The starting design is an 80-residue helical minibinder, set against a ribosomal subunit interface protein from the Parcubacteria group. Every structure and outcome here is a computer prediction, with no experiment to confirm it.

Target: MRVVIKGKNTLLTPPIKKYIEQKLIRPTEKLLGGRAQEDVLLELELARTTRHHRKGQVWFAEANLKLGKHLIRAEHEGEGPHEVIDLVENELTREIKSFKERSKTKEIRGARKLKRMLKRV

Starting binder: MKTVKEYLKEALSILGEGKDAAKEFAQKLVDEGADLETLEDLGTLLSAAIKKAYKNGDKKQARELGYIADAIQLQIEKMQ

Folding the sequences together gives this model.
Amino acid sequence: MRVVIKGKNTLLTPPIKKYIEQKLIRPTEKLLGGRAQEDVLLELELARTTRHHRKGQVWFAEANLKLGKHLIRAEHEGEGPHEVIDLVENELTREIKSFKERSKTKEIRGARKLKRMLKRV
Amino acid sequence: MKTVKEYLKEALSILGEGKDAAKEFAQKLVDEGADLETLEDLGTLLSAAIKKAYKNGDKKQARELGYIADAIQLQIEKMQ
């Protein structure tokens, strides 16, 4: 899995990089398993936003997980970098699990179809 | 000079005192002569503590630790 991390209006300090590694990168690799080795790109952004119009929201995080032609995206705003990273992790994990369940269902349906075809001999 | 572990104990002693106390704590470390490596090491330990607090379902503690980690992050940025 290729990973790109971008900081915007903030420095990606060693503590923040390690937090991103532990919360976003390693869990994603584990959830993807063998699929993490081919045609997989995880793009991450951590930013302090200047566009927000509501009080108390100063941080933004985004993850874009590209799986061949599929895209899984998670994004959140929050009061601090650790909070927004945690929120993105929660959504990204849920979306990866949902993607795997849809893919597993498609494989099972294909296998059943093939078995029926072979039995008609 | 205080070790990173001593600073962590001090950080834990101010949990629940809010954002302003966290900012004052981070400034105190800099005033006491904490260098960039010390602040980065403390930030790493605080990040691990935040992760553990979320895992344990203790969102209040994670938030209070976050105030301190955020204040340390801002001091690190000022040093750069």
């Amino acid at each position: 899995m290729r990973v790109v991390i971008k900081g915007k209006n903030t420095l990606l300090t060693p503590p923040i990089k390690k937090y991103i590694e532990q919360k976003l990168i390693r869990p994603t690799e584990k959830l993807l398993g063998g699929r993490a080795q081919e045609d997989v790109l995880l793009e991450l952004e951590l930013a302090r936003t200047t566009r927000h119009h509501r009080k108390g929201q100063v941080w933004f995080a985004e993850a874009n997980l590209k799986l061949g032609k599929h895209l899984i995206r998670a994004e959140h705003e929050g009061e601090g970098p650790h909070e927004v990273i945690d929120l993105v992790e929660n959504e990204l994990t849920r979306e990866i699990k949902s993607f795997k369940e849809r893919s597993k269902t498609k494989e099972i349906r294909g296998a059943r179809k093939l078995k029926r075809m072979l039995k008609r001999v | 000079m205080k070790t990173v572990k001593e600073y962590l104990k001090e950080a834990l002693s101010i949990l629940g005192e809010g954002k302003d106390a966290a900012k004052e704590f981070a400034q105190k470390l800099v005033d006491e002569g904490a260098d960039l490596e010390t602040l980065e090491d403390l930030g790493t330990l605080l990040s691990a503590a935040i992760k553990k607090a979320y895992k344990n379902g203790d969102k209040k503690q994670a938030r209070e630790l976050g105030y301190i980690a955020d204040a340390i992050q801002l001091q690190i940025e000022k040093m750069q």

The binder presents its third and fourth helices to the target. Helix 3 runs from target Pro14 past Tyr19 and His82 to Asp86. On helix 4, binder Gln73 and Glu77 hydrogen bond to the target loop spanning Thr10 to Thr13, while binder Lys19 reaches over from helix 2 to target Glu79.

Each mutant is built from, and compared with, the best design so far, called the current lead. Residues belong to the binder unless marked as the target's.

## Mutant 1: Glu40→Asp, Ala69→Val, Gln80→Glu

Glu40 on helix 3 rests against target Pro14, Ala69 on helix 4 grazes target His82, and the terminal Gln80 lies on target Leu11. With these changes in place, predicted binding falls sharply. No reliable bound arrangement emerges, so there are no contacts to show which change is responsible.

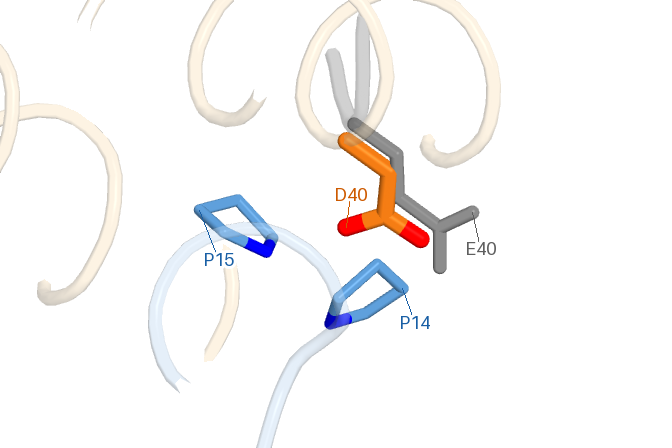
Glu40→Asp beside target Pro14 and Pro15, with the old side chain in gray, the new one in orange and target residues in blue. The close-ups each come from a single predicted structure, whose polar contacts are dashed; some don't hold up in repeat predictions, and the text doesn't count them.

## Mutant 2: Glu40→Trp

The glutamate resting on target Pro14 becomes a large aromatic residue. After this change, the binder is predicted to bind more loosely. Trp40 covers target Pro14 and Pro15, but Gln73 stops packing against target Thr13. Aromatic rings often suit proline, yet this one may nudge the binder out of position.

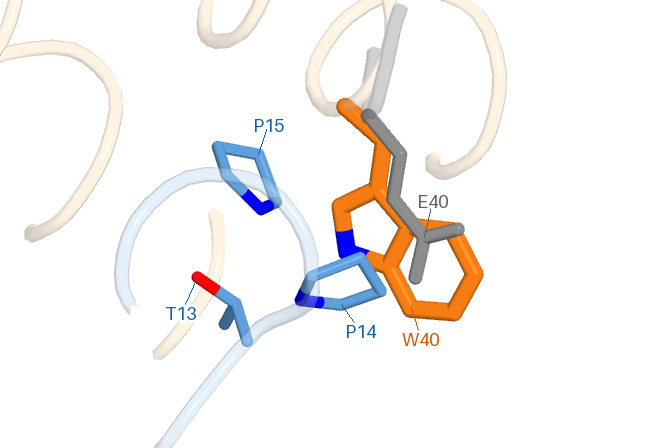
Glu40→Trp with target Thr13, Pro14 and Pro15.

## Mutant 3: Gln75→Glu

Gln75, on helix 4, has no lasting contact with the target. With glutamate there, the predicted association seems to hold, and the starting design remains the current lead. Glu75 finds no partner either, which probably explains the tolerance. Thr44 loses its contact with target Lys18 at no apparent cost.

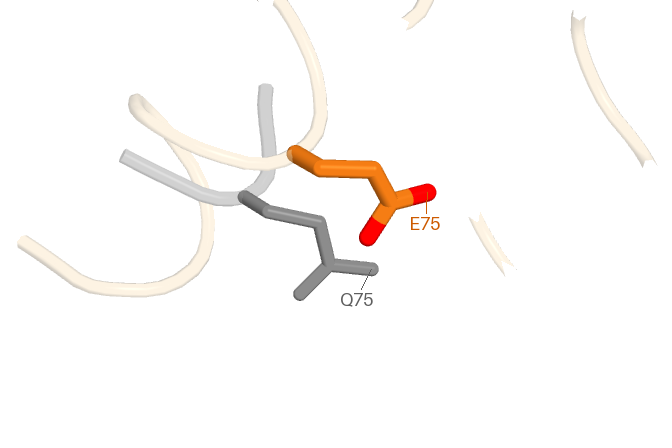
Gln75→Glu, with no target residue near enough to be drawn.

## Mutant 4: Lys51→Arg, Asp70→Asn, Leu74→Phe

Lys51 on helix 3 lies against target Lys23. On helix 4, Asp70 meets target Pro81 and Leu74 brushes target Arg48. With all three replaced, computed binding drops steeply, and the binder has no dependable placement. The lost charge or the added bulk could be at fault.

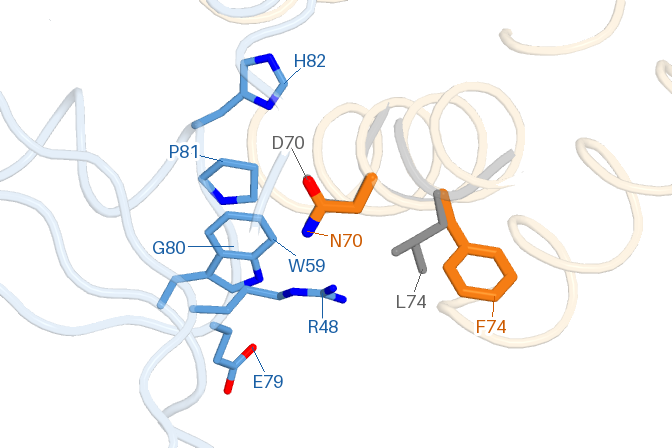
Asp70→Asn and Leu74→Phe, overlaid on the earlier pose, near target Arg48, Trp59 and Pro81.

## Mutant 5: Gly18→Thr, Glu40→Ala, Gly66→Met

Neither Gly18, in a loop, nor Gly66, on helix 4, touches the target consistently, while Glu40 sits on target Pro14. After these changes, the binder is expected to bind far more loosely. Its position becomes uncertain. Replacing glycine can crowd neighbors or strain a loop, though shortening residue 40 may also matter.

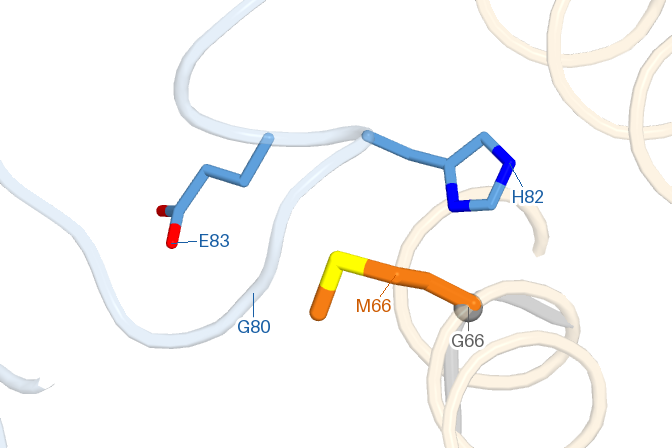
Gly66→Met, overlaid on the earlier pose, with target Gly80, His82 and Glu83.

## Mutant 6: Asp70→Val, Glu77→Gln, Gln80→Trp

Glu77 hydrogen bonds to target Thr10 and the backbone of target Leu11, and forms a salt bridge with target Arg48. Asp70 and Gln80 touch target Pro81 and Leu11, respectively. With these changes, the modelled association deteriorates badly, leaving no trustworthy complex. Neutral glutamine cannot keep the salt bridge, which is one plausible cause.

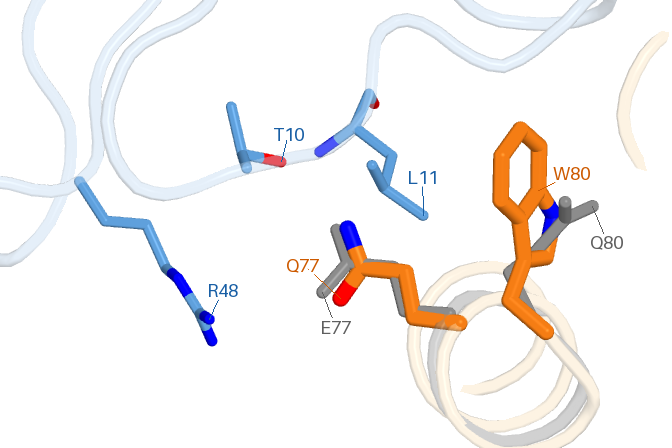
Glu77→Gln and Gln80→Trp, overlaid on the earlier pose, by target Thr10, Leu11 and Arg48.

## Mutant 7: Glu40→Met, Ile50→Leu, Asp70→Gln

Ile50 on helix 3 nestles against target Tyr19 and His82, while Glu40 and Asp70 each meet a target proline. With the replacements in place, predicted binding falls a long way. The binder finds no convincing position, so the contacts cannot explain the loss.

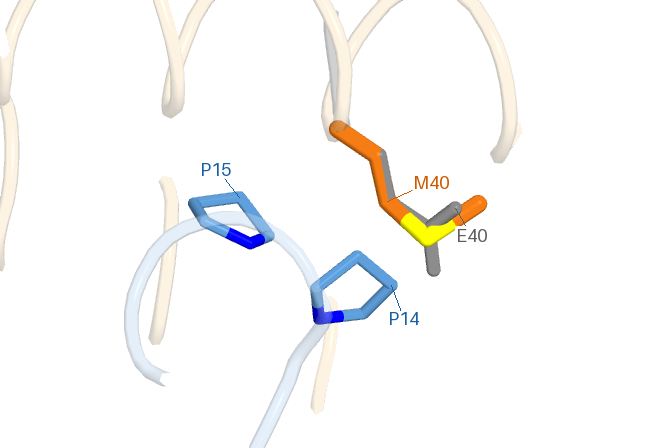
Glu40→Met, overlaid on the earlier pose, next to target Pro14 and Pro15.

## Mutant 8: Lys5→Glu, Tyr67→Trp, Ile76→Met

Lys5 on helix 1 has no regular target partner. On helix 4, Tyr67 only skims target Glu79, as Ile76 does target Thr13. After these changes, the binder is predicted to bind much tighter, and all three carry forward in the current lead.

Trp67 lies against target Glu79 and hydrogen bonds to it, Met76 settles onto target Thr13 and Pro15, and Glu5 stays out of the interface. Tryptophan's ring NH and methionine's flexible reach plausibly turn glancing contacts into useful ones, but no change can be credited alone.

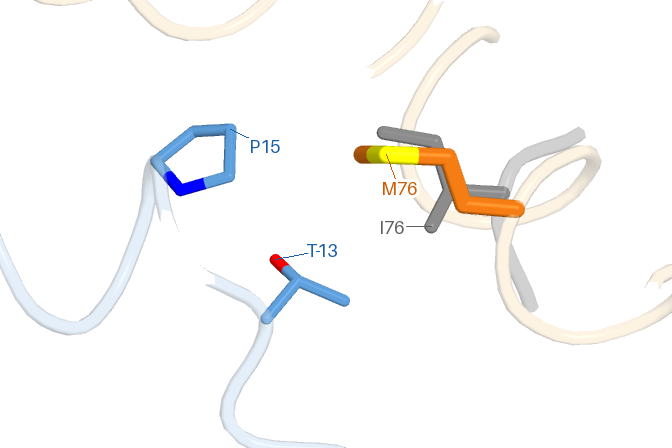
Ile76→Met with target Thr13 and Pro15.

## Mutant 9: Ser47→Asp, Tyr54→Arg, Trp67→Asn

On helix 3, Ser47 hydrogen bonds to target His82 and Tyr54 leans on target Asp86. Trp67 engages target Glu79. With these three changed, the computed association weakens greatly, and no clear docking remains. Possible reasons include a buried charge at position 47 and the loss of aromatic surface.

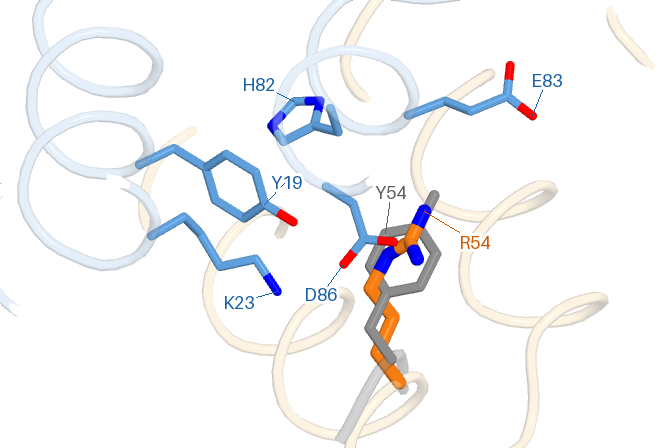
Tyr54→Arg, overlaid on the earlier pose, among target Tyr19, Lys23 and Asp86.

## Mutant 10: Lys19→Thr, Ile50→Met, Gln73→Phe

Lys19 forms a salt bridge with target Glu79, Ile50 touches target Tyr19 and His82, and Gln73 hydrogen bonds to target Thr13 and the target Leu11 backbone. With these changes in place, predicted binding plunges. The bound geometry is unresolved, but threonine cannot supply that charge, nor phenylalanine those hydrogen bonds, so lost polar pairing may contribute.

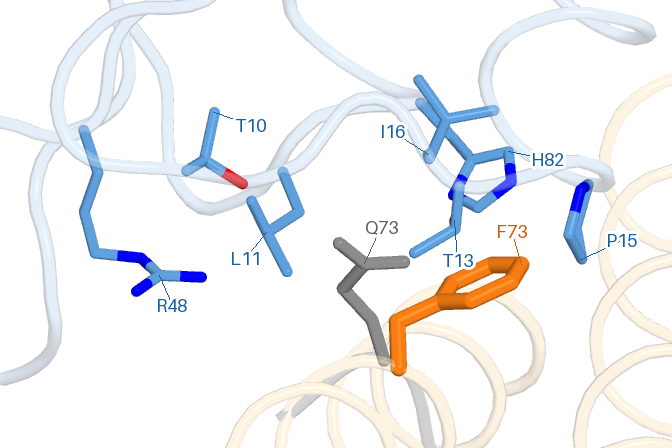
Gln73→Phe, overlaid on the earlier pose, near target Leu11, Thr13 and Ile16.

## Mutant 11: Ile50→Ser, Tyr54→Glu, Trp67→Asn

Ile50 covers target Tyr19 and His82, Tyr54 meets target Asp86, and Trp67 holds target Glu79. With smaller, more polar replacements, the modelled association seems to deteriorate severely.

Ser50 hardly reaches target Tyr19, and Asn67 has no stable partner. Glu54 gains a salt bridge to target Lys23 but sits near the like charge of target Glu89. New contacts elsewhere, including a bridge from Lys19 to target Glu83, apparently cannot make up for the lost packing.

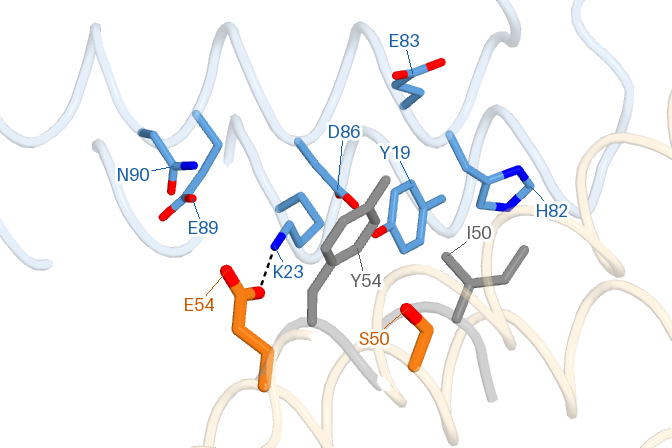
Tyr54→Glu and Ile50→Ser with target Tyr19, Lys23, His82, Asp86 and Glu89.

## Mutant 12: Leu74→Val, Glu77→Met, Gln80→Ile

Leu74 lightly touches target Arg48, Glu77 bonds with target Thr10, Leu11 and Arg48, and Gln80 rests on target Leu11. After these changes, the binder is expected to hold on much more loosely.

Met77 lies against target Thr10 and Trp59, Ile80 stays on target Leu11, and Val74 falls out of contact. Although Arg63 gains a salt bridge to target Glu83, the polar bonds at position 77 are gone, which is probably the larger effect.

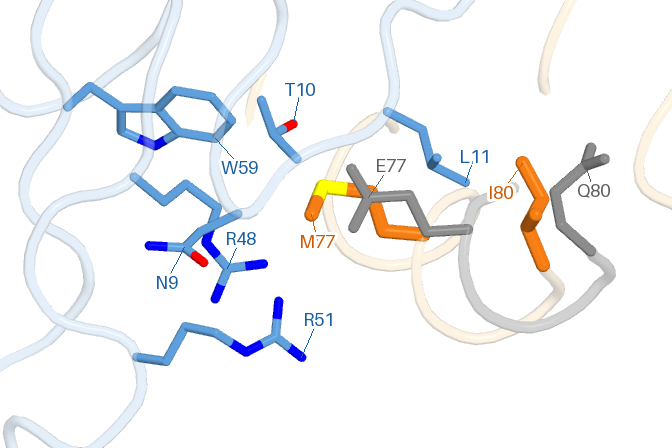
Glu77→Met and Gln80→Ile with target Thr10, Leu11, Arg48 and Trp59.

## Mutant 13: Asp70→His

Asp70 sits against target Pro81, at the start of a target helix. With histidine there, the predicted association worsens drastically, and the binder cannot be placed reliably. A small acidic group suits the partial positive charge at a helix's beginning, and a bulkier, mostly neutral ring may fit neither the space nor the charge.

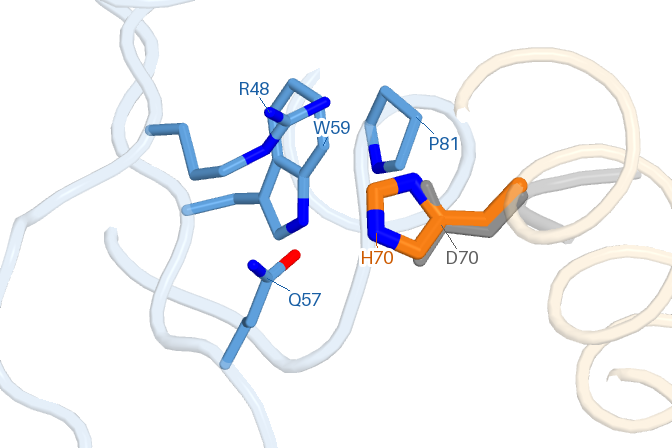
Asp70→His, overlaid on the earlier pose, with target Arg48, Gln57, Trp59 and Pro81.

## Mutant 14: Glu40→Met, Gly43→Tyr, Ala69→Ser

Glu40 contacts target Pro14, its helix 3 neighbor Gly43 just reaches target Pro15, and Ala69 grazes target His82. With these changes in place, computed binding falls heavily, with no well-defined complex. Tyrosine may need more room than position 43 offers, though its effect is not isolated.

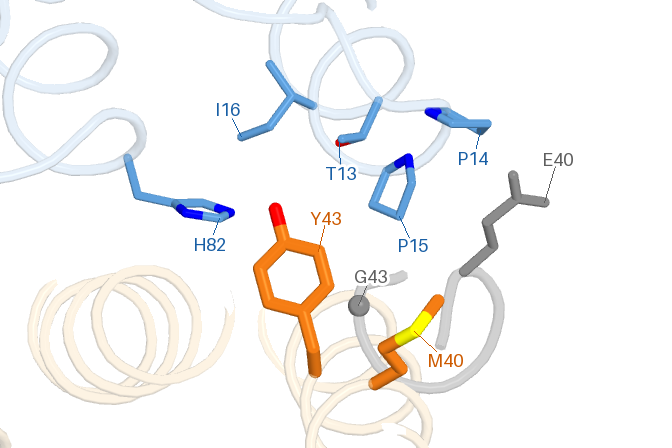
Gly43→Tyr and Glu40→Met near target Thr13, Pro14, Pro15 and Ile16.

## Mutant 15: Lys19→Arg, Ala69→Leu, Leu74→Met

Lys19 pairs with target Glu79, while Ala69 and Leu74 make faint contact with target His82 and Arg48, respectively. After these changes, the binder is predicted to bind far more weakly.

Arg19 bridges target Glu79 and Glu83, Met74 meets target Arg48 and Trp59, and Leu69 brushes target Pro15 and Tyr19. However, Ser47 loses its hydrogen bond to target His82, as does Trp67 to target Glu79. The larger side chains may shift the binder enough to spoil those bonds.

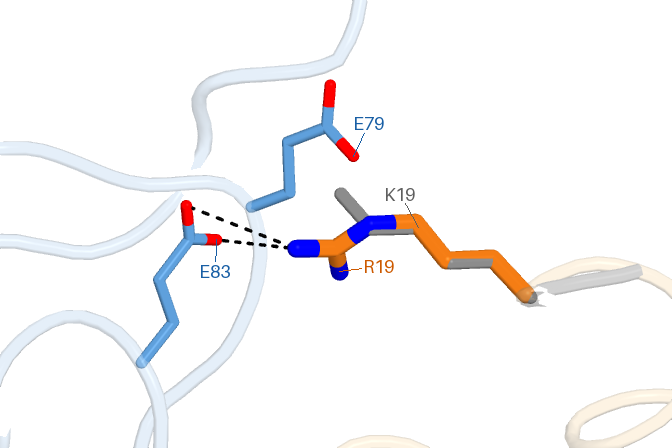
Lys19→Arg with target Glu79 and Glu83, the old binder overlaid on the new pose.

## Mutant 16: Ile50→Val

Ile50, against target Tyr19 and His82, is shortened by one carbon. With this change, the modelled association seems to improve, and Val50 joins the current lead.

Valine still touches both rings. Ala69 now packs against target His82, and Asp70 hydrogen bonds to that histidine and meets target Gly80. A slightly smaller side chain that stays hydrophobic probably lets helix 4 settle closer.

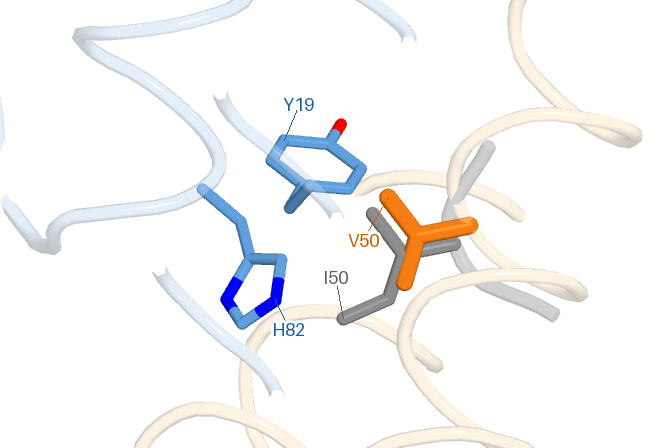
Ile50→Val with target Tyr19 and His82.

## Mutant 17: Gly66→Ile

In the current lead, Gly66 is just within reach of target His82. With isoleucine in place, predicted binding falls sharply. Ile66 presses on target His82 and Glu83, and Tyr54 and Asp70 gain hydrogen bonds. But Val50 leaves target His82, and Lys51 leaves target Gln22 and Lys23, suggesting that the new bulk wedges part of helix 3 away.

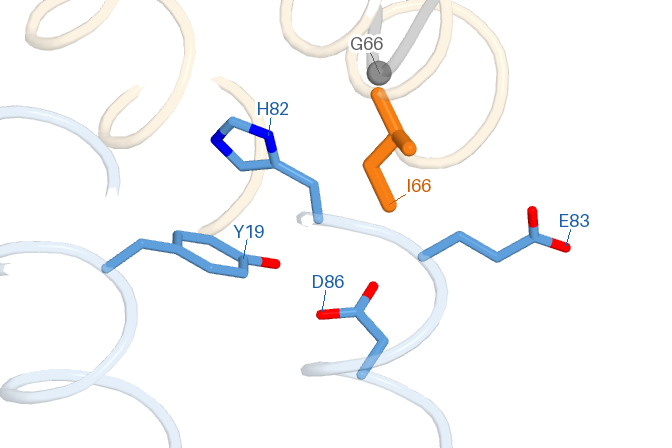
Gly66→Ile among target Tyr19, His82, Glu83 and Asp86.

## Mutant 18: Ser47→Trp, Asp70→Thr, Gln73→Leu

Ser47 and Asp70 both hydrogen bond to target His82, and Gln73 does so to target Leu11 and Thr13. After these changes, the binder is expected to bind much more loosely. No credible arrangement appears, perhaps because tryptophan crowds the histidine while leucine gives up the bonds to the loop.

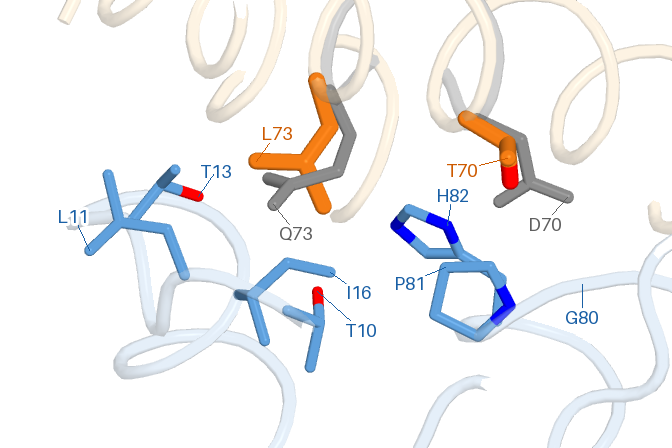
Gln73→Leu and Asp70→Thr, overlaid on the earlier pose, with target Leu11, Thr13, Pro81 and His82.

## Mutant 19: Ala69→Leu

Ala69 sets its methyl group against target His82. With leucine as the only change, the computed association deteriorates greatly. Leu69 still meets the histidine, but packing is lost between Lys51 and target Lys23, and between Glu77 and target Thr10. The extra volume may prop the surfaces apart, which would also fit mutant 15.

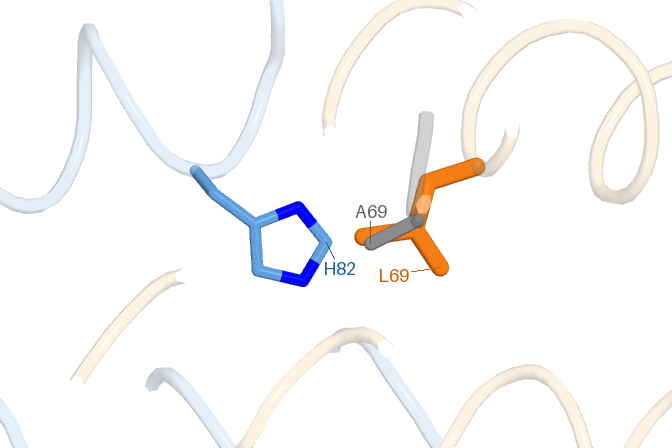
Ala69→Leu beside target His82.

## What this target wants

The best design overall is mutant 16, which carries Lys5→Glu, Ile50→Val, Tyr67→Trp and Ile76→Met and is predicted to bind far better than the start.

Final binder: MKTVEEYLKEALSILGEGKDAAKEFAQKLVDEGADLETLEDLGTLLSAAVKKAYKNGDKKQARELGWIADAIQLQMEKMQ

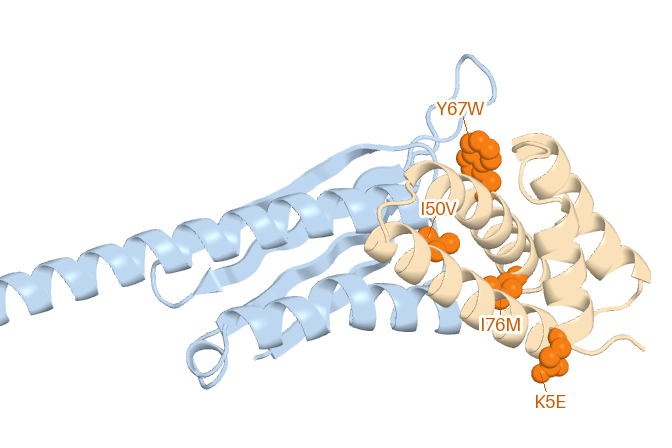
The final complex, with the target in pale blue, the binder in pale orange and side chains that differ from the start as orange spheres.

The predictions favor a close fit of small side chains around target Tyr19 and His82. Val50 and Ala69 supply compact hydrophobic packing, while Ser47 and Asp70 hydrogen bond to the histidine. Single changes give the firmest evidence here: valine at position 50 improves predicted binding, whereas isoleucine at 66, leucine at 69 or histidine at 70 greatly weakens it.

Along the target loop from Thr10 to Thr13, the predictions favor polar partners: an amide at Gln73 and an acid at Glu77, which also pairs with target Arg48. Positive Lys19 and Arg63 complement target Glu79, and Lys51 and Tyr54 extend the packing to target Lys23 and Asp86. None of these positions is tested alone, so their roles are inferred.

Toward the edges, the predictions prefer glutamate to tryptophan at position 40, and favor Glu5, Trp67 and Met76 as a set. Met76 still lies on target Thr13 and Pro15 in the final complex, although Trp67 is no longer among its main contacts. The computed outcomes argue against adding bulk near target His82 or trading the loop's hydrogen bonds for hydrophobic contact, even when the new side chain finds something to touch.